# Designing a minibinder for the KIN homolog protein

The target is the eumetazoan protein KIN homolog, possibly a single domain of it.

Target sequence: GQRQLLLASENPQQFMDYFSEEFRNDFLELLRRRFGTKRVHNNIVYNEYISHREHIHMNATQWETLTDFTKWLGREGLCKVDETPKGWYIQYIDRDPETIRRQLELEKKKK

Starting binder: SKIEALKAFREFLLERIKRSGASREDFIYSAIDFAKPVRLVARAEGGSVEVPSEEEIRARFEAAKSPEERIKAFREITDEFIRALQ

Backbone model:
């Protein structure tokens, strides 16, 4: 037997998957916390994200570029994304039912 | 093994750095990133490991003027991380 050793040695993917999940979660939390559901340029969010000492660099993730990650966020339905001549813009999609209900109540109050 | 997985992940990082232009900052941040998998492996084995601080890693790359020197420094630093597990 070499089969168990090959499975262990074939698992560098686990580290990339770990970093990809942490990057996605940290990026989305920053986006939600700082910008809510407002439309914002992805570079603005990313530049703030990388200003933290313990941020994860994209080289360790499945996404080679911020653009690749942005497109992925759109495909997964995690953000609304759009391309402009000035780059990509993103909007966090908040699917929490309580947040949706609260926003509908606020819209009823506007004049 | 987990050590072999770490070595494979290092090679993945090196290929990404080379494709992105091999800047000194890319090497520094990738070395800092590599410390996390090393800590995870140490913790999974019931221990801990001390790795160099960001400042120490930056100092190691300050003298590396060429891509070849940066690759060598990166391998040396990550080998130190891996040896600390063994």
């Amino acid at each position: 037997g070499q089969r168990q050793l090959l499975l262990a040695s074939e698992n560098p993917q686990q580290f990339m998957d770990y970093f990809s999940e942490e990057f996605r979660n940290d990026f989305l939390e920053l986006l939600r916390r700082r910008f809510g559901t407002k439309r914002v340029h992805n570079n603005i969010v990313y530049n703030e994200y990388i200003s933290h000492r313990e941020h994860i660099h994209m080289n360790a993730t499945q996404w080679e570029t911020l653009t690749d990650f942005t497109k992925w966020l759109g495909r997964e339905g995690l953000c609304k994304v759009d391309e402009t001549p000035k780059g990509w813009y993103i909007q966090y999609i908040d699917r929490d039912p309580e947040t949706i209900r609260r926003q509908l109540e606020l819209e009823k109050k506007k004049k | 093994s987990k050590i072999e997985a770490l070595k494979a992940f290092r090679e993945f990082l090196l290929e990404r750095i080379k494709r992105s232009g091999a800047s000194r900052e890319d090497f520094i941040y990738s070395a800092i990133d590599f410390a996390k998998p090393v800590r995870l492996v140490a913790r999974a084995e019931g221990g801990s490991v001390e790795v160099p601080s960001e400042e120490e890693i930056r100092a190691r790359f300050e003298a590396a003027k060429s891509p070849e020197e940066r690759i060598k420094a990166f391998r040396e630093i990550t080998d130190e991380f891996i040896r600390a597990l063994q």

All structures and mutation effects here come from computation, not from experiment.

## Step 1: Arg16 to Lys

Arg16, in the binder's first helix, hydrogen-bonds to the backbone of target Asn59 and Thr61 and lies against Asn59 and Glu64. With Lys in its place, the design scores below the starting binder, which remains the working design. No reliable complex is predicted. Lysine keeps the charge, but probably cannot match arginine's broad array of hydrogen-bond donors.

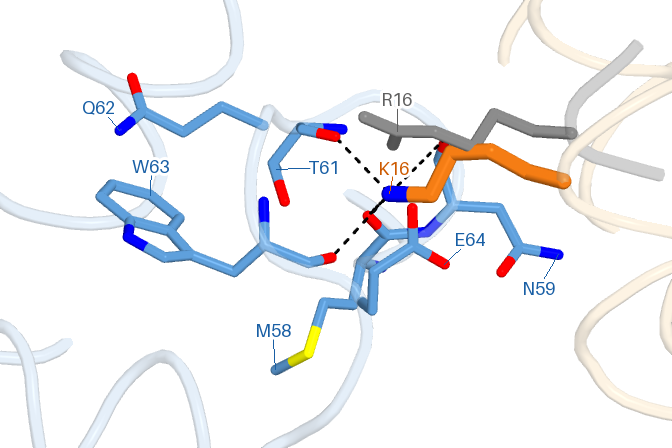
Arg16 to Lys near target Asn59, Thr61 and Glu64, with the old side chain in gray, the new one in orange and target residues in blue. Each close-up shows one of several predicted models, with close polar atoms joined by dashes; the text follows the consensus of the predictions, so the two can differ.

## Step 2: Phe9 to Trp

Phe9, also in helix 1, nestles among the target's Phe15, Met16, Phe19 and Ala60. The mutation is expected to reduce affinity and is dropped. The binder's placement becomes uncertain, perhaps because the larger indole ring does not fit this hydrophobic site.

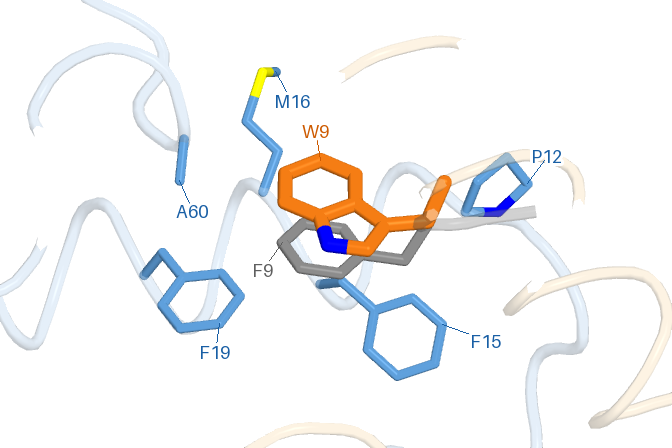
Phe9 to Trp among target Phe15, Met16, Phe19 and Ala60.

## Step 3: Val41 to Phe

Val41 in helix 2 touches target Phe15. The Phe variant scores above the working design and replaces it. The ring keeps that contact and reaches target Leu6 and Ser9, while binder Pro37 picks up target Leu5. Covering more surface likely outweighs the loss of contact between binder Phe9 and target Ala60.

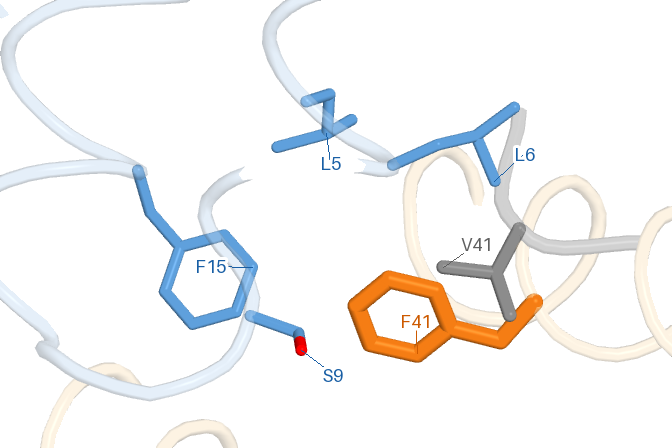
Val41 to Phe beside target Leu5, Leu6, Ser9 and Phe15.

## Step 4: Asp33 to Asn and Lys36 to Arg

Both helix 2 residues rest on target Phe19, and Asp33 also hydrogen-bonds to the backbone of target His57. Together the mutations are expected to enhance affinity, and both are carried forward. Asn33 adds a backbone hydrogen bond to target His55, while Arg36 bonds to the backbone of target Glu54 and touches Ile56. Extra donors plausibly suit this loop's exposed carbonyls, though the two contributions cannot be separated.

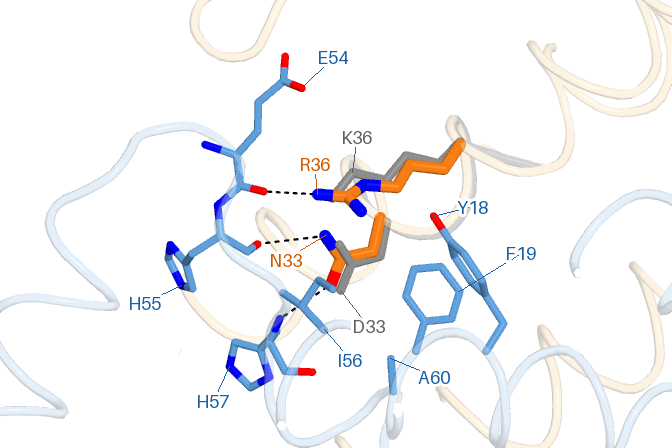
Asp33 to Asn and Lys36 to Arg, with target Phe19 and Glu54 through His57.

## Step 5: Lys2 to Leu, Asp26 to Asn and Glu54 to Asp

In helix 1, Lys2 touches target Ser9. Asp26 in helix 2 hydrogen-bonds to target His57, and the binder's Glu54 in helix 3 forms a salt bridge with target Arg53. This combination scores far below the working design and is discarded.

Leu2 and Asn26 keep their partners, but the shorter Asp54 loses the salt bridge. Binder Asn33 and Arg36 also let go of target His55 and Ile56, respectively, so a looser hold on that loop may be responsible.

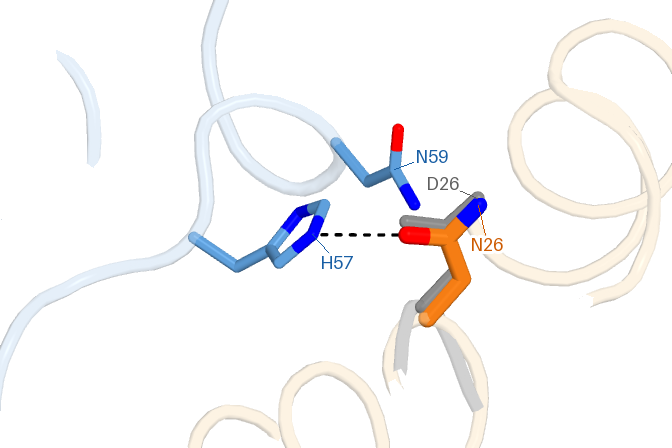
Asp26 to Asn beside target His57 and Asn59.

## Step 6: Leu6 to Ile, Glu25 to Ala and Arg43 to Lys

Binder Leu6 in helix 1 leans on target Phe15. In helix 2, Glu25 grazes target His57 and Arg43 has no stable partner. The trio is expected to reduce affinity sharply and is set aside.

Ile6 still meets Phe15, while Ala25 and Lys43 make no lasting contact. Binder Ala5 loses target Phe15 and binder Phe12 loses target Ala60, suggesting that helix 1 shifts, possibly because of the branched isoleucine.

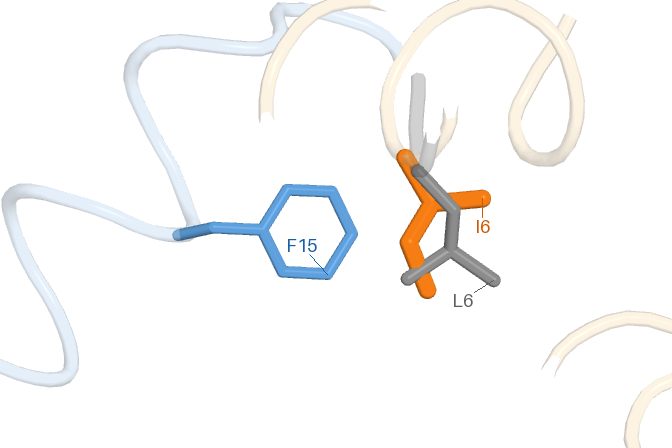
Leu6 to Ile next to target Phe15.

## Step 7: Lys2 to Leu, Asn33 to His and Leu40 to Phe

Lys2 touches target Ser9, and Asn33 meets target Phe19 and bonds to the backbone of His55 and His57. Leu40 in helix 2 covers target Gln2, Leu5 and Leu6. The variant scores far below the working design, which stands.

Leu2 and Phe40 retain the same neighbours. His33 touches more of the target but gives up the His55 bond, and binder Arg36 loses its bond to target Glu54. The added bulk may disturb these polar interactions.

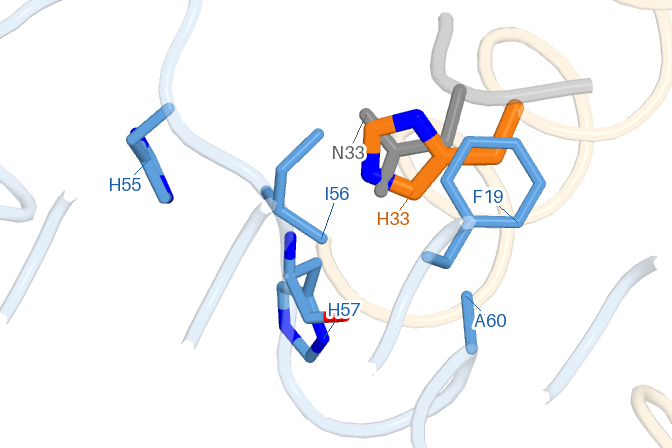
Asn33 to His among target Phe19, His55, Ile56, His57 and Ala60.

## Step 8: Tyr29 to Leu, Phe34 to Ala and Phe41 to Val

All three lie in helix 2. Tyr29 rests on target His55 and His57, Phe34 has no regular target contact, and Phe41 touches target Leu6 and Phe15. A large reduction in affinity is expected, so none is kept.

Leu29 holds both histidines, but Val41 falls out of contact. Ala34 also stays clear of the target, and removing its ring might weaken the binder's own core.

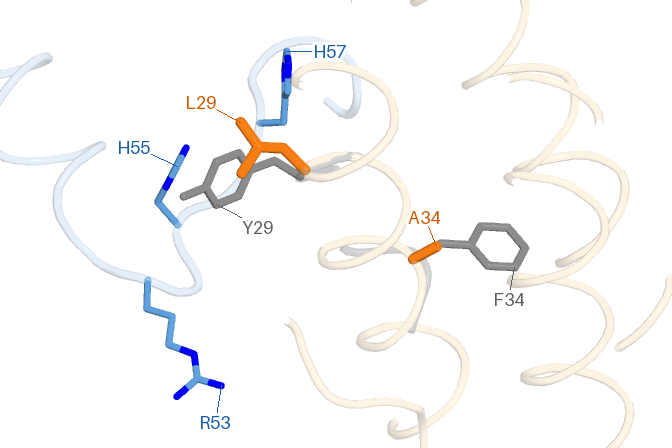
Tyr29 to Leu and Phe34 to Ala, with target Arg53, His55 and His57.

## Step 9: Ala8 to Glu, Ser30 to Asp and Pro37 to Ala

Ala8 in helix 1 touches target Pro12. In helix 2, Ser30 skims target His57 and Asn59, and Pro37 sits on target Leu5, Phe15 and Phe19. The new design scores above the working design and takes over.

Glu8 stays on Pro12, Ala37 keeps both phenylalanines, and Asp30 hydrogen-bonds to His57 and Asn59. Binder Arg36 takes up the His55 backbone bond that Asn33 releases. The new bonds are a plausible source of the gain, and removing proline may also steady the helix.

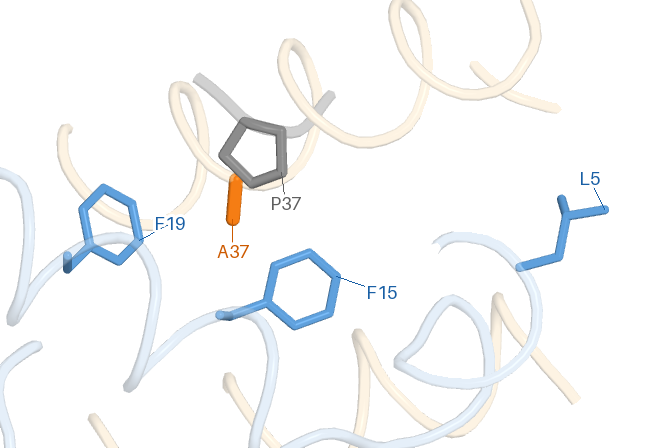
Pro37 to Ala beside target Leu5, Phe15 and Phe19.

## Step 10: Phe12 to Gly and Tyr29 to Trp

Phe12 in helix 1 covers target Met16 and Ala60, while Tyr29 lies against target His55 and His57. The pair is expected to reduce affinity and is not retained. Trp29 finds no new partner, and Gly12 loses both contacts. Glycine probably leaves a hydrophobic gap and makes the helix more flexible.

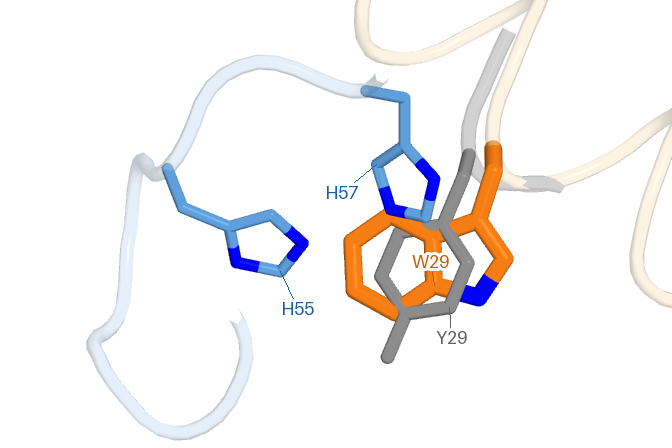
Tyr29 to Trp against target His55 and His57.

## Step 11: Lys2 to Ala, Arg36 to Lys and Ala37 to Ile

Lys2 now only brushes target Ser9 and Glu10. Arg36 touches target Phe19 and bonds to the backbone of Glu54 and His55, and Ala37 meets target Phe15 and Phe19. The result scores far below the working design and is rejected.

Ala2 remains marginal, Lys36 keeps only the His55 bond, and Ile37 adds target Tyr18. Binder Asp30 and Asn33 also lose some packing, so the bulkier isoleucine may be wedging helix 2 away.

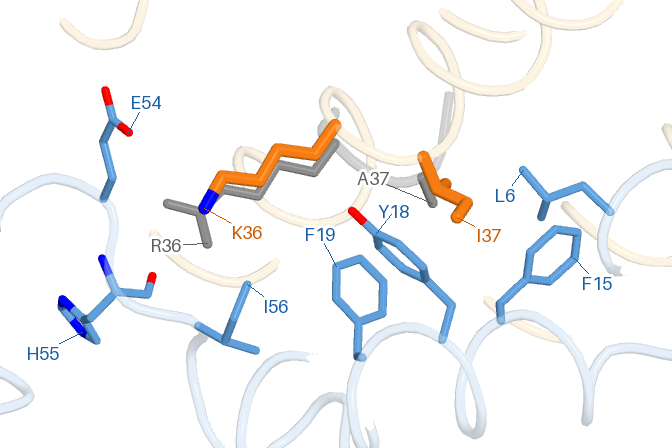
Arg36 to Lys and Ala37 to Ile, with target Phe15, Tyr18, Phe19, Glu54 and His55.

## Step 12: Glu8 to Trp, Tyr29 to Leu and Phe41 to Val

Glu8 touches target Pro12, Tyr29 touches target His55 and His57, and Phe41 by now only grazes target Phe15. These mutations are expected to enhance affinity, and all enter the working design.

Trp8 spans Pro12 and Gln13, Leu29 keeps His57, and Val41 settles on Phe15. Binder Ala5 gains target Gln14 and Phe15, and Arg16 adds a bond to the backbone of target Gln62, suggesting that helix 1 seats better. Leu29 and Val41 also appeared in step 8, so that loss likely arose from Ala34 or the different surrounding sequence.

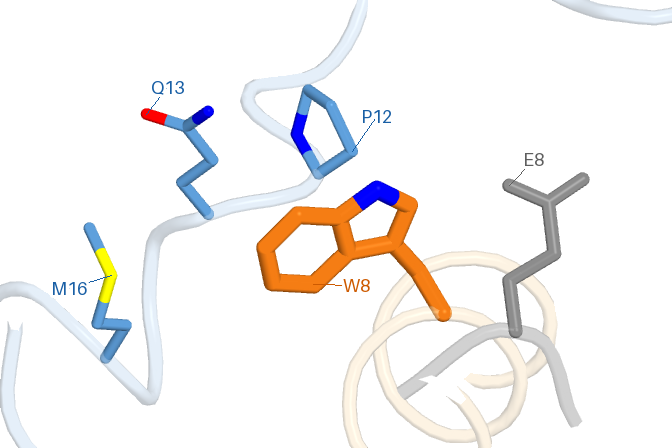
Glu8 to Trp near target Pro12, Gln13 and Met16.

## Step 13: Arg16 to Tyr and Glu55 to Tyr

Arg16 bonds to the backbone of target Asn59, Thr61 and Gln62, and the binder's Glu55 in helix 3 pairs with target Arg53. Scoring far below the working design, the double mutant is abandoned. It yields no dependable binding pose, probably because tyrosine can reproduce neither the hydrogen-bond network nor the salt bridge.

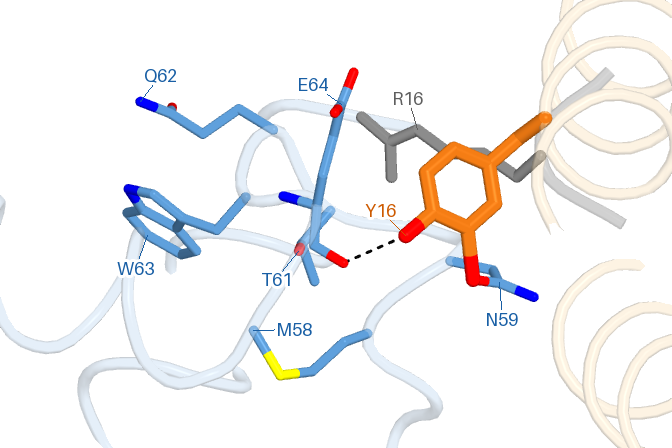
Arg16 to Tyr near target Asn59, Thr61, Gln62 and Glu64.

## Step 14: Leu6 to Arg and Glu54 to Leu

Binder Leu6 contacts target Phe15, and binder Glu54 forms a salt bridge with target Arg53. Affinity is expected to fall steeply, so the working design is unchanged. Arg6 still reaches Phe15, but Leu54 cannot pair with Arg53, and binder Ala5 and Trp8 shed contacts. Both the lost bridge and a charge beside the hydrophobic patch could contribute.

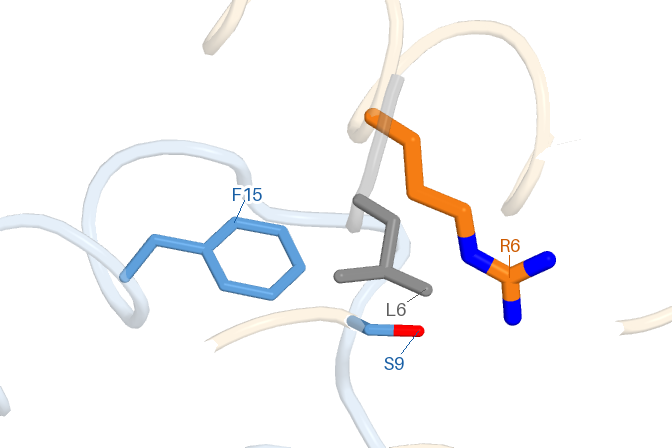
Leu6 to Arg beside target Ser9 and Phe15.

## Step 15: Ile17 to Leu and Arg36 to Ala

Ile17 in helix 1 lies at the fringe of target Asn59, while Arg36 touches target Phe19 and bonds to the backbone of Glu54 and His55. This design scores below the working design and goes no further. Leu17 remains peripheral. Ala36 keeps Phe19 but loses the hydrogen bonds, which is the likelier cost.

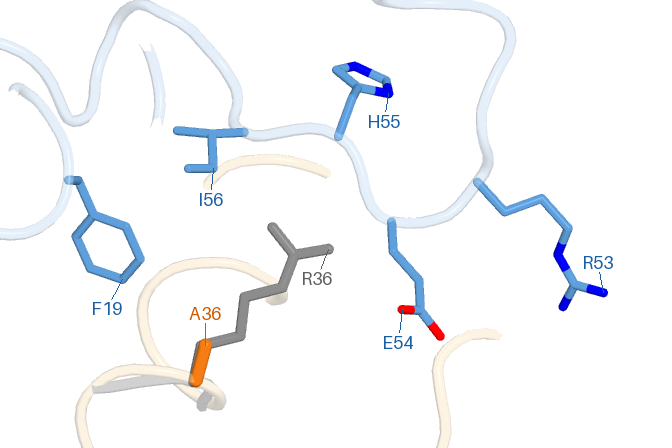
Arg36 to Ala near target Phe19, Glu54 and His55.

## Step 16: Asp26 to Ser

Asp26 lies against target His57 and hydrogen-bonds to it. The Ser variant scores about level with the working design, and Asp26 stays. Serine only skims His57 and Asn59, so the lost bond seems to matter little, perhaps because binder Asp30 also engages His57.

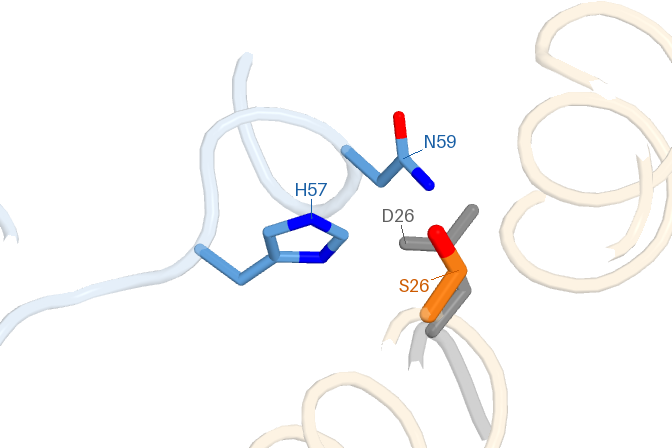
Asp26 to Ser beside target His57 and Asn59.

## Step 17: Lys2 to Arg, Phe12 to Leu and Ala37 to Gly

Lys2 makes a backbone hydrogen bond with target Glu10. Phe12 covers target Met16 and Ala60, and Ala37 meets target Phe15 and Phe19. The mutations are expected to reduce affinity and are left behind. Arg2 loses the bond, Leu12 misses Ala60, and Gly37 hardly reaches either ring. Smaller side chains probably underfill the hydrophobic centre.

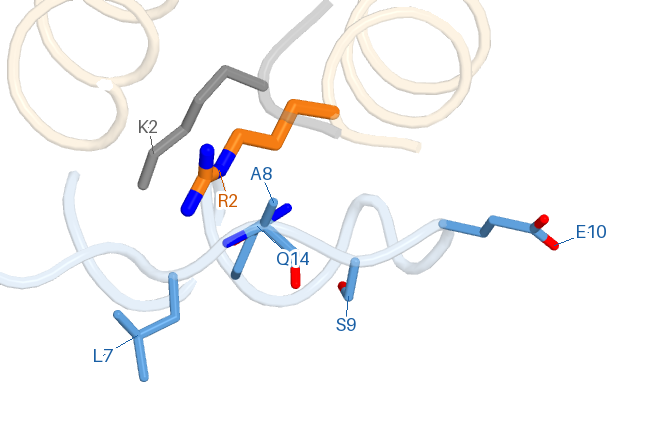
Lys2 to Arg near target Ser9, Glu10 and Gln14.

## Step 18: Phe12 to Tyr, Arg16 to His and Ala37 to Lys

Phe12 and Ala37 sit on the target's hydrophobic patch, and Arg16 holds the backbone of its Asn59 to Gln62 stretch. The design scores far below the working design and is dropped. No trustworthy complex emerges. Histidine lacks arginine's reach, and the other two mutations bring polar groups to a nonpolar surface, so any of them could contribute.

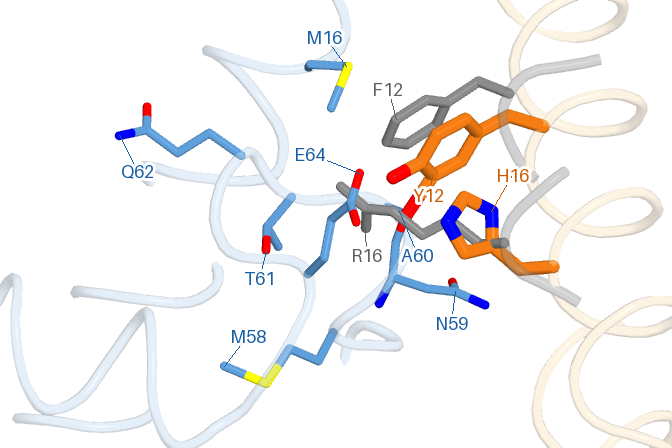
Arg16 to His and Phe12 to Tyr, with target Met16, Asn59, Ala60, Thr61 and Gln62.

## Step 19: Leu6 to Ile, Arg16 to Glu and Arg19 to Tyr

In helix 1, Leu6 touches target Phe15, Arg16 bonds to the target backbone beside Glu64, and Arg19 forms a salt bridge with that glutamate. A major reduction in affinity is expected, and the working design stays. The pose is again unresolved. Glu16 likely repels Glu64 and the nearby carbonyls, while Tyr19 removes a complementary charge.

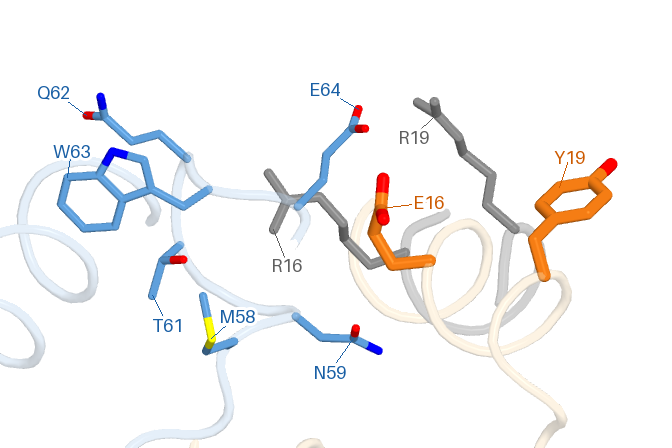
Arg16 to Glu and Arg19 to Tyr near target Asn59, Thr61, Gln62 and Glu64.

## What the predictions favor

The best design is the one from step 12, which scores far above the start and has a confidently predicted interface. It carries Trp8, Leu29, Asp30, Asn33, Arg36 and Ala37, with position 41 back at Val.

Final binder: SKIEALKWFREFLLERIKRSGASREDFILDAINFARAVRLVARAEGGSVEVPSEEEIRARFEAAKSPEERIKAFREITDEFIRALQ

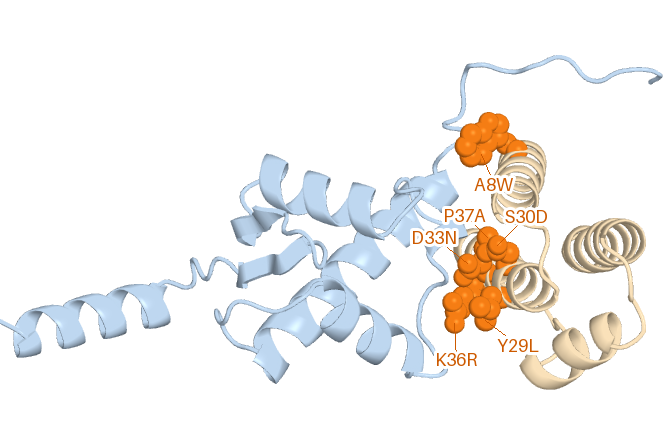
The final complex, with the target in pale blue, the binder in pale orange and side chains that differ from the start as orange spheres.

The predictions favor a closely fitted nonpolar face over the target's Phe15, Met16, Phe19 and Ala60, supplied by binder Leu6, Phe9, Phe12, Ala37 and Val41. At its edge, binder Trp8 covers target Pro12 and Gln13.

Around this centre they favor hydrogen bonds to the target's Glu54 to Gln62 stretch. Binder Arg16 looks especially important, since every variant lacking it loses a reliable pose. Asn33 and Arg36 also bond to that backbone, and Asp30 engages His57 and Asn59. Charge pairing completes the interface, with binder Arg19 facing target Glu64 and binder Glu54 and Glu55 facing target Arg53. Binder position 26 tolerates Ser as well as Asp.

The predictions argue against replacing Arg16, even with Lys, or enlarging Phe9 to Trp. With less certainty, because these mutations came in groups, they also disfavor shrinking Phe12, replacing Arg36, breaking the salt bridges, and placing glycine, bulk or charge at position 37.